# Substitutions in a minibinder against a Streptomyces helix-turn-helix protein

The target is a helix-turn-helix domain-containing protein from Streptomyces, possibly just one domain of it.

Target sequence: MELNNEDDGRATPRTVLGRRLRRLREAADLSQRALADKVGYPHTYLSRVERGEQLPSQAPAEDLDTHFAT

Starting binder: MSSAEKLKAILEIVAFLFFGPFFTLPGEPGISVSLEESEEEPDVYIVRIRTADGEVYTFTLSGTLSSEEKFRIIREKFREIRREYLEYLRRRAQ

Predicted complex (target, then binder):
Amino acid sequence: MELNNEDDGRATPRTVLGRRLRRLREAADLSQRALADKVGYPHTYLSRVERGEQLPSQAPAEDLDTHFAT
Amino acid sequence: MSSAEKLKAILEIVAFLFFGPFFTLPGEPGISVSLEESEEEPDVYIVRIRTADGEVYTFTLSGTLSSEEKFRIIREKFREIRREYLEYLRRRAQ
């Protein structure tokens, strides 16, 4: 598994979603750590989502059984 | 950069995180959030969540609450709305 090989500005599905989260967070004037504290998610999760390494639904899917939403 | 604009960005972040599988597929936002000030009650905001299916969910949020209380209420409301939306989708699929 290779991390960060595709982080060169390409518009992949995960990177598009990650950039959207980053822009929203910055618009709210929040650091990644401040956001993690407020929403109750690990800081590493938000960092991975923002970099396009993970989809935003993986952690919360276990709460409501929604990881199979396709 | 107003207080209302910052609150709206926070609402969009929470919606993004809680509704991810349903509207974060490539090119499809799926869910939008709007924030309005109440005409009758100062310091009260009306939050509306619109889905791509045309469902609308609404709740109010007091602007006088602490930041931590606002986040707690937003998380609880979005969790409830997500549960209702998932049930709506299940019924519609059958």
């Amino acid at each position: 598994m290779e991390l960060n090989n595709e982080d060169d500005g390409r518009a992949t599905p995960r990177t598009v979603l990650g950039r959207r989260l980053r822009r929203l967070r910055e618009a709210a004037d929040l650091s990644q750590r401040a956001l993690a504290d407020k929403v109750g998610y690990p800081h590493t999760y938000l960092s991975r989502v923002e970099r396009g390494e993970q989809l935003p639904s993986q952690a919360p899917a276990e709460d409501l059984d929604t990881h199979f939403a396709t | 950069m107003s207080s209302a604009e910052k609150l709206k960005a926070i609402l969009e972040i929470v919606a993004f995180l809680f509704f991810g599988p349903f509207f974060t597929l490539p090119g499809e936002p799926g869910i939008s959030v709007s924030l309005e000030e109440s005409e009758e009650e100062p310091d009260v905001y009306i939050v509306r969540i619109r889905t791509a299916d045309g469902e609308v969910y609404t709740f109010t949020l007091s602007g006088t609450l602490s930041s931590e209380e606002k986040f707690r209420i937003i998380r609880e409301k979005f969790r409830e709305i997500r549960r209702e939306y998932l049930e709506y989708l299940r019924r519609r699929a059958q």

Every structure and every verdict on binding here comes from computation, not from experiment.

## Leucine in place of Phe16, aspartate in place of Glu68

What happens when the starting binder takes leucine in place of Phe16, in its first helix, and aspartate in place of Glu68, in its second?

The mutant is predicted to bind more tightly and becomes the incumbent, the best design so far. Phe16 rests against the target's Leu17, Arg20, Leu21 and Pro56, and the smaller leucine keeps all of these but Leu17. Glu68 has no lasting partner, whereas the shorter aspartate forms a salt bridge with the target's Lys38. The binder's Pro26 also picks up the target's Val16. The new charge pair is a plausible source of the gain, but the substitutions arrive together, so neither can take the credit.

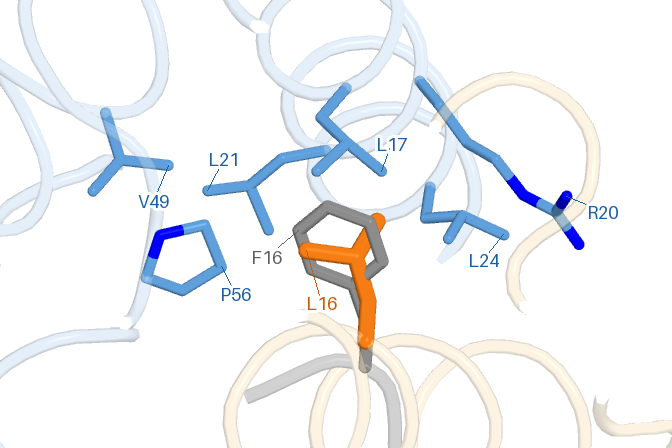
Leucine in place of Phe16, with the old side chain in gray, the new one in orange, and target residues including Leu17, Arg20, Leu21 and Pro56 in blue. Only one of the repeated predictions is pictured each time, with dashes for its possible hydrogen bonds; the text goes by what most predictions agree on, which may be fewer bonds.

## Methionine in place of Leu16, alanine in place of Pro21

How does the first helix respond to methionine in place of Leu16 together with alanine in place of Pro21?

The calculation finds little to choose between mutant and incumbent, so the incumbent stays. Methionine, flexible and nonpolar, holds on to the target's Arg20 and Leu21 but loses Pro56. Alanine gives up the proline's contact with the target's Ser57 and only grazes Pro56. These contacts with the target's loop appear dispensable.

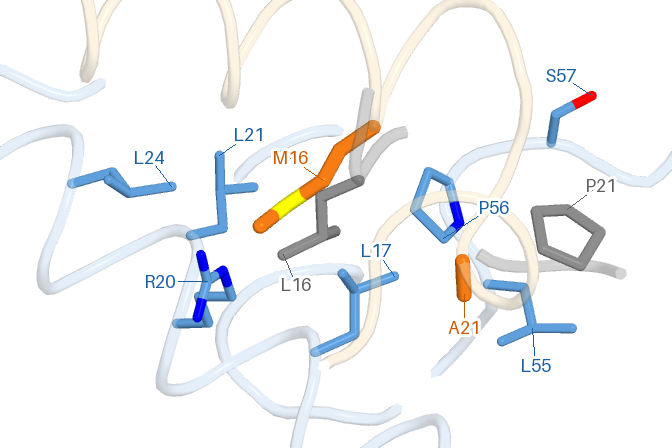
Methionine in place of Leu16 and alanine in place of Pro21, near the target's Arg20, Leu21, Pro56 and Ser57.

## Valine in place of Leu17, lysine in place of Leu86

What comes of valine in place of the binder's Leu17, in the first helix, with lysine in place of Leu86, in the second?

This mutant is expected to be a far weaker binder, and both substitutions are dropped. The binder's Leu17 lies against a hydrophobic cluster formed by the target's Val39, Tyr41 and Leu46. Valine is a carbon shorter and reaches only Tyr41. Position 86 makes no steady contact as either leucine or lysine, so lost packing at 17 is the likelier cause, though it is not tested alone.

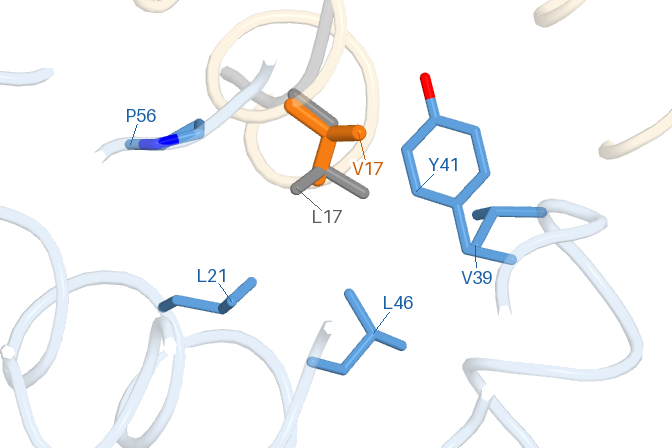
Valine in place of the binder's Leu17, among target residues including Val39, Tyr41 and Leu46.

## Isoleucine in place of Leu16

Does moving a branch of the side chain matter, as with isoleucine in place of Leu16?

Predicted binding is about the same, and leucine is retained. Isoleucine keeps the target's Arg20 but trades Leu21 and Pro56 for the target's Leu17. Elsewhere, the binder's Lys6 gains a salt bridge with the target's Asp29, while its Pro21 leaves the target's Ser57. Position 16 seems to accept medium-sized nonpolar side chains of several shapes.

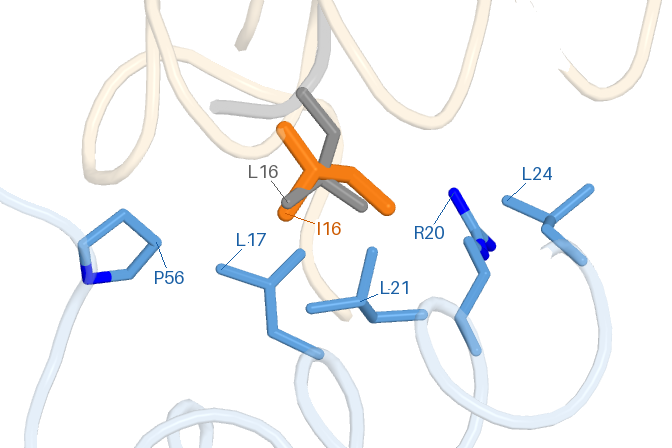
Isoleucine in place of Leu16, beside the target's Leu17, Arg20, Leu21, Leu24 and Pro56.

## Serine in place of Met1

What is the effect of serine in place of Met1, in the loop that begins the binder?

The mutant ranks better and takes over as the incumbent. Methionine leans on the target's Ala27, while the small, polar serine has no steady partner. The binder's Pro26 also lets go of the target's Val16. Since contacts are only lost, they do not explain the improvement.

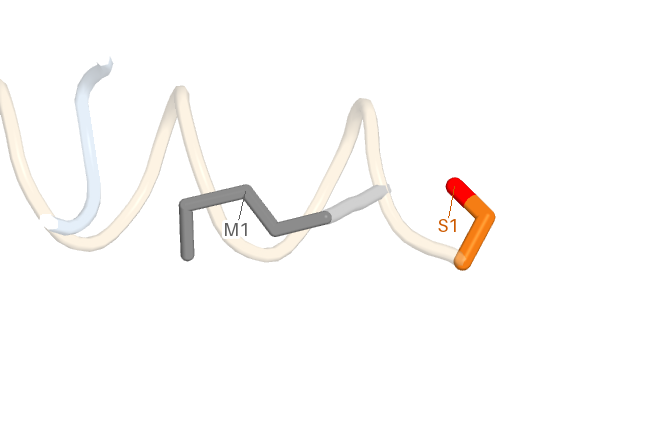
Serine in place of Met1, with the old binder laid onto the new pose and no target residue close enough to draw.

## Tryptophan in place of Phe71

How does the second helix fare with tryptophan in place of Phe71?

By the model, this mutant is more likely to bind, and it becomes the incumbent, carrying Ser1, Leu16 and Asp68 along with Trp71. Both aromatic side chains sit against the target's Leu30, Leu35, Lys38 and Val39. That surface is largely nonpolar, since even lysine offers a hydrocarbon stalk. With the partners unchanged, a reasonable inference is that the broader indole ring covers the same patch more fully.

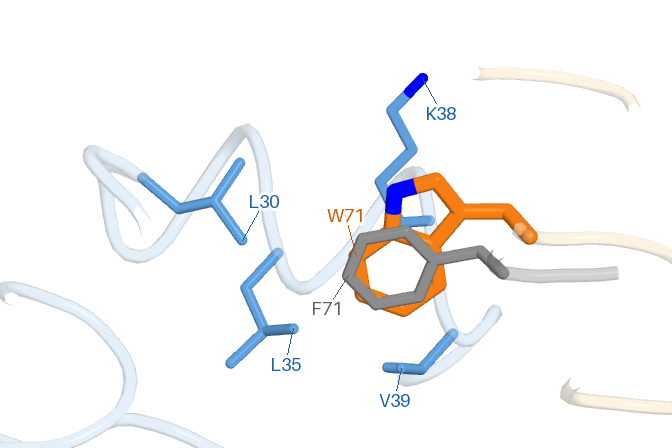
Tryptophan in place of Phe71, against the target's Leu30, Leu35, Lys38 and Val39.

## Arginine in place of Lys77

What about arginine in place of Lys77, farther along the second helix?

The ranking hardly moves, and Lys77 stays. Neither side chain engages the target steadily. Arginine preserves the positive charge, and its extra capacity for hydrogen bonding finds no use at the interface.

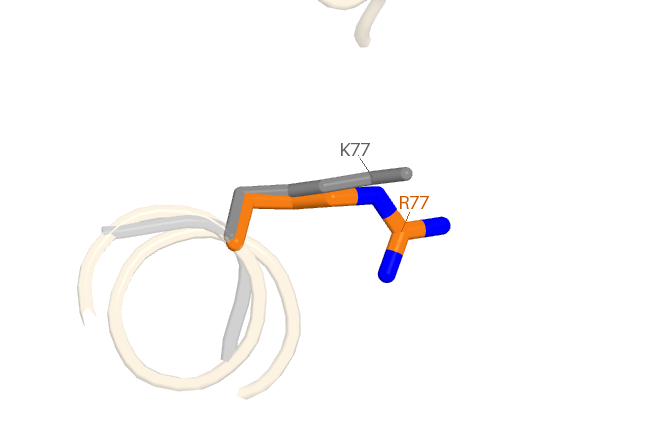
Arginine in place of Lys77, with no target residue near enough to be shown.

## Glutamate in place of Leu86

How does the binder take a negative charge late in the second helix, with glutamate in place of Leu86?

The mutant is expected to bind about as well as the incumbent, which stands. Neither leucine nor glutamate has a lasting contact with the target. Tolerance of so large a chemical change supports the suspicion that valine at 17 caused the earlier setback, although glutamate is an imperfect stand-in for lysine.

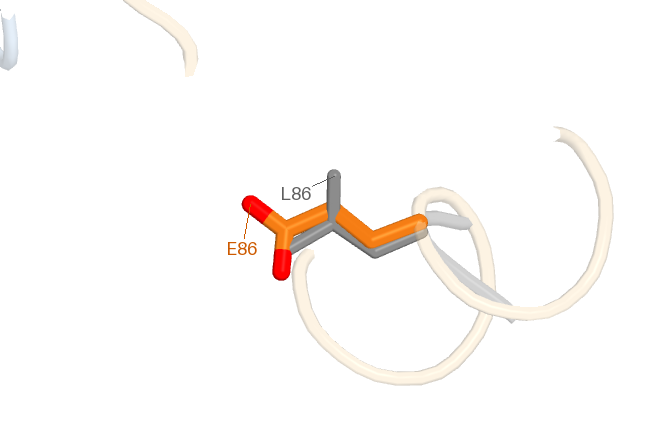
Glutamate in place of Leu86, with the old binder overlaid on the new pose and no target residue within drawing range.

## Glycine in place of Ser1

What follows from removing the first side chain altogether, with glycine in place of Ser1?

The calculation has no real preference, so serine remains. Glycine, like serine, makes no steady contact with the target. This suggests that the earlier gain came from removing methionine, and owed little to serine's hydroxyl group.

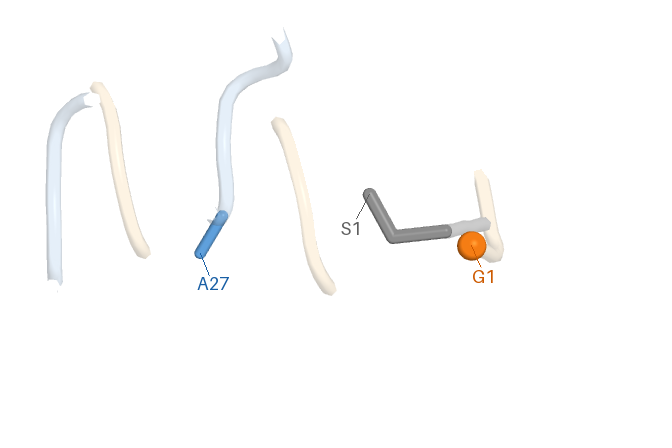
Glycine in place of Ser1, shown with the target's Ala27.

## Tryptophan in place of Phe22

What does a larger ring do at the end of the first helix, with tryptophan in place of Phe22?

Predicted affinity is essentially unchanged, and the substitution is not kept. Phe22 only brushes the target's Gln58, and tryptophan finds no regular partner, although the binder's Ala9 gains a contact with the target's Leu24. Unlike position 71, this site apparently offers no nonpolar patch for a bigger ring to cover.

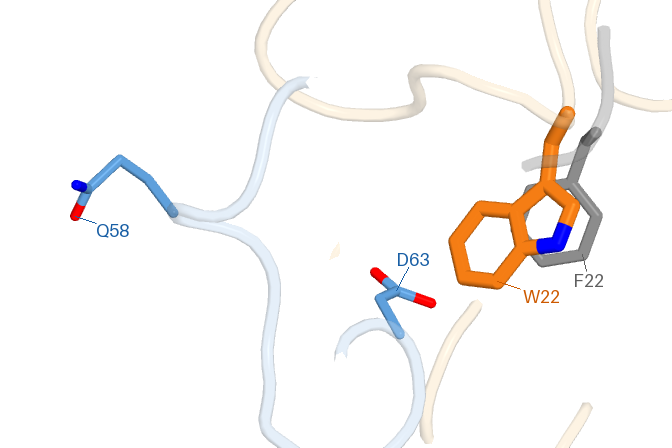
Tryptophan in place of Phe22, shown with the target's Gln58 and Asp63.

## Alanine in place of Leu16, tryptophan in place of Leu17

What if bulk is redistributed between neighbors in the binder, with alanine in place of Leu16 and tryptophan in place of Leu17?

The mutant is disfavored by the calculation, and both leucines stay. In the incumbent, Leu16 nestles against the target's Leu17, Arg20 and Leu21, whereas alanine merely skims the target's Leu17, Leu21 and Leu24. Tryptophan keeps the target's Tyr41 and Leu46, loses Val39, and spreads onto Leu21, Tyr45, Val49 and Pro56.

The binder also shifts on the target. Its Arg82 gains a hydrogen bond to the backbone of the target's Ser57, but its Ala9 leaves the target's Ala27 and Ala28, and its Glu12 leaves the target's Leu24. The large ring may displace the helix, the alanine may leave a gap, or both. Either way, a wider reach for one side chain does not guarantee a better interface.

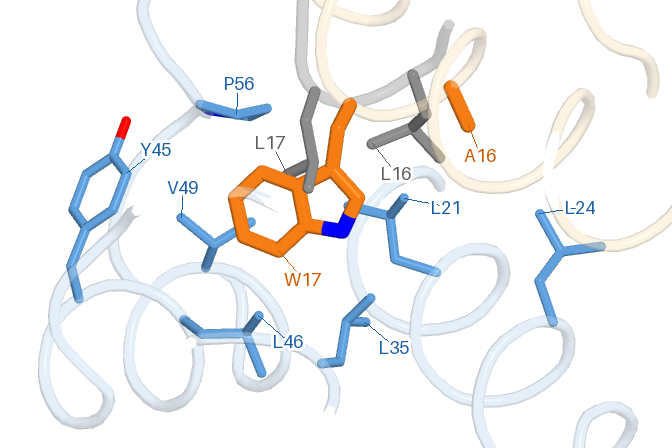
Tryptophan in place of Leu17 and alanine in place of Leu16, among target residues including Leu21, Tyr45, Leu46, Val49 and Pro56.

## Valine in place of Lys6

How does the early part of the first helix respond to valine in place of Lys6?

The mutant is predicted to bind more weakly, so lysine is kept. Lys6 lies along the target's Ala28 and forms a salt bridge with Asp29 in the adjoining loop. Valine, short and uncharged, does neither. The binder's Ala9 also loses the target's Ala27 and Ala28, and the target's Leu21 touches the binder's Leu17 instead of its Ile13. Lysine's reach and charge probably help hold this end of the helix down.

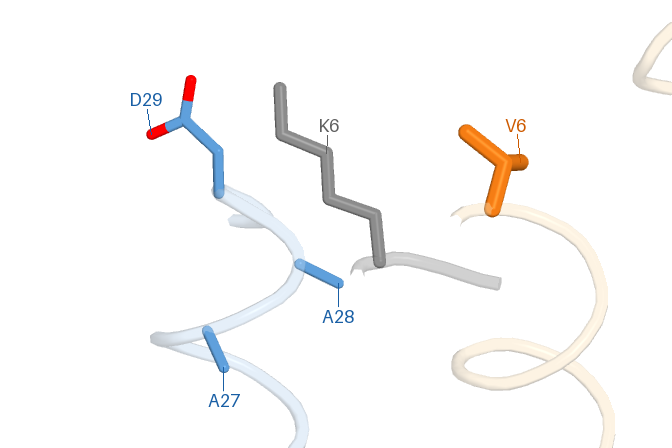
Valine in place of Lys6, near the target's Ala27, Ala28 and Asp29.

## Threonine in place of Leu86

What does a small polar residue do in the second helix, with threonine in place of Leu86?

The mutant ranks about level with the incumbent and does not replace it. Threonine, like leucine, stays out of steady contact with the target. A salt bridge appears elsewhere, between the binder's Arg79 and the target's Asp65, but it brings no clear predicted benefit.

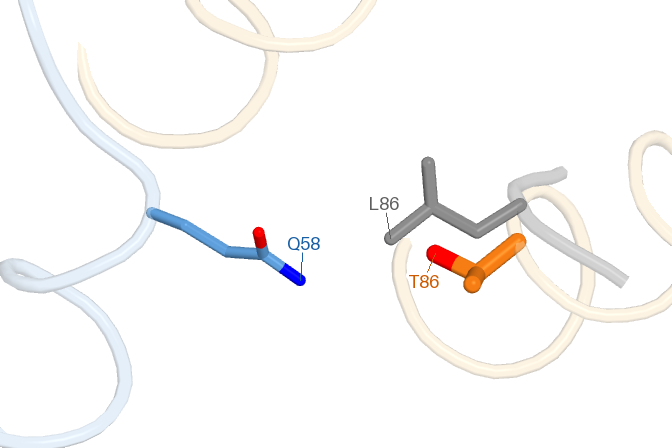
Threonine in place of Leu86, shown with the target's Gln58.

## Asparagine in place of Phe22

How does a polar amide compare with an aromatic ring, given asparagine in place of Phe22?

By the model, binding is about as likely as before, and Phe22 stays. Asparagine turns a glancing contact with the target's Gln58 into a hydrogen bond. The binder's Phe23, Leu25 and Arg79 also settle against the target's Arg20, Val16 and Asp65, respectively. A hydrogen bond at the rim may only replace bonds to water, but why the added packing earns nothing is unclear.

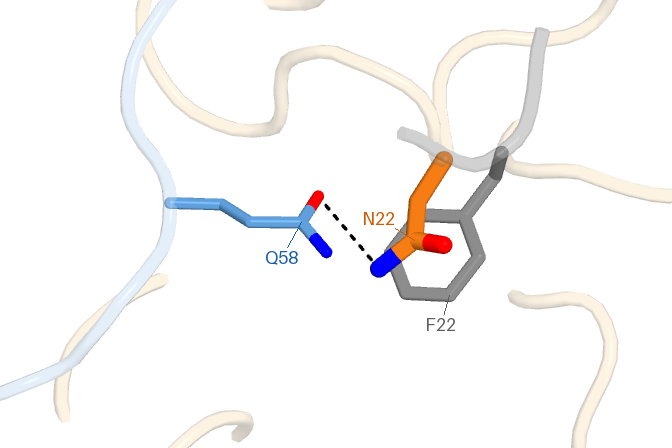
Asparagine in place of Phe22, beside the target's Gln58.

## Methionine in place of Phe22

What about a flexible nonpolar chain, with methionine in place of Phe22?

Expected binding strength is again much the same, and the incumbent holds. Methionine grazes the target's Gln58 just as phenylalanine does. With aromatic, polar and flexible side chains all ranking alike, position 22 seems to contribute little.

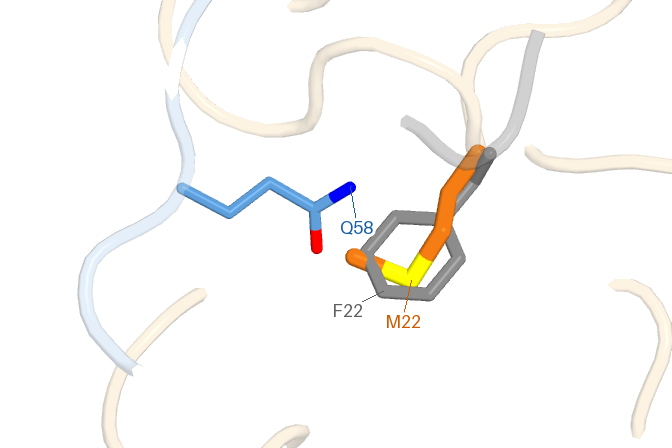
Methionine in place of Phe22, next to the target's Gln58.

## Tyrosine in place of Glu12

What results from tyrosine in place of Glu12, midway along the first helix?

The mutant is expected to be a weaker binder and is set aside. Glu12 both rests on the target's Leu24 and forms a salt bridge with Arg20. Tyrosine preserves the Leu24 contact but has no negative charge to offer the arginine, and losing that pairing is the most likely cause.

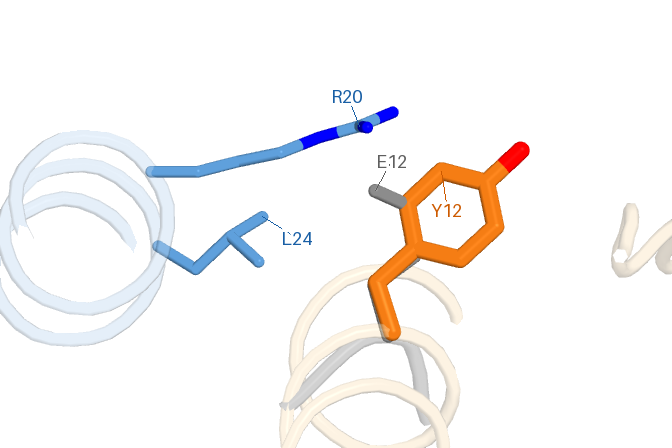
Tyrosine in place of Glu12, beside the target's Arg20 and Leu24.

## The resulting design

The best design overall has serine in place of Met1, leucine in place of Phe16, aspartate in place of Glu68 and tryptophan in place of Phe71. It ranks far better than the starting binder, and its interface is predicted with confidence.

Final binder: SSSAEKLKAILEIVALLFFGPFFTLPGEPGISVSLEESEEEPDVYIVRIRTADGEVYTFTLSGTLSSDEKWRIIREKFREIRREYLEYLRRRAQ

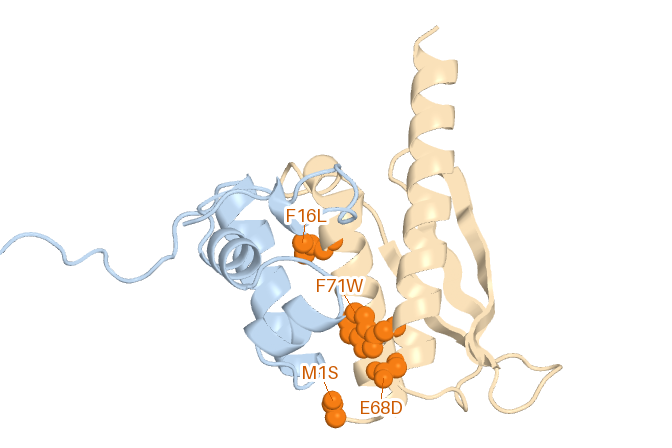
The whole final complex, with the target in pale blue, the binder in pale orange, and the side chains that differ from the start as orange spheres.

## What this target wants from a binder

The predictions favor a hydrophobic center carried by both binder helices. Leucine suits binder position 17, reaching the target's Val39, Tyr41 and Leu46. Position 16 takes a medium-sized nonpolar residue against the target's Arg20 and its neighbors. At 71, tryptophan is preferred to phenylalanine over the target's Leu30, Leu35, Lys38 and Val39.

Around that center, the calculation favors complementary charges: the binder's Lys6 for the target's Asp29, and its Glu12 for the target's Arg20. The binder's Asp68, paired with the target's Lys38, fits the pattern but is never tested alone.

Other parts of the modelled interface are never varied. The binder's Ala9 meets the target's Ala27 and Ala28, its Ile13 lies on Leu21, Leu24, Arg25 and Leu35, and its Phe23 touches the target's Leu17. The binder's Arg75 and Arg82 form hydrogen bonds to the target's backbone at Lys38 and Gln58, respectively.

The predictions argue against trading the charges at 6 and 12 for valine or tyrosine, and against methionine at 1, where a small residue does better. They also caution against shrinking or enlarging Leu17, though both attempts include a second substitution. Positions 22, 77 and 86 show little to gain among the residues tried.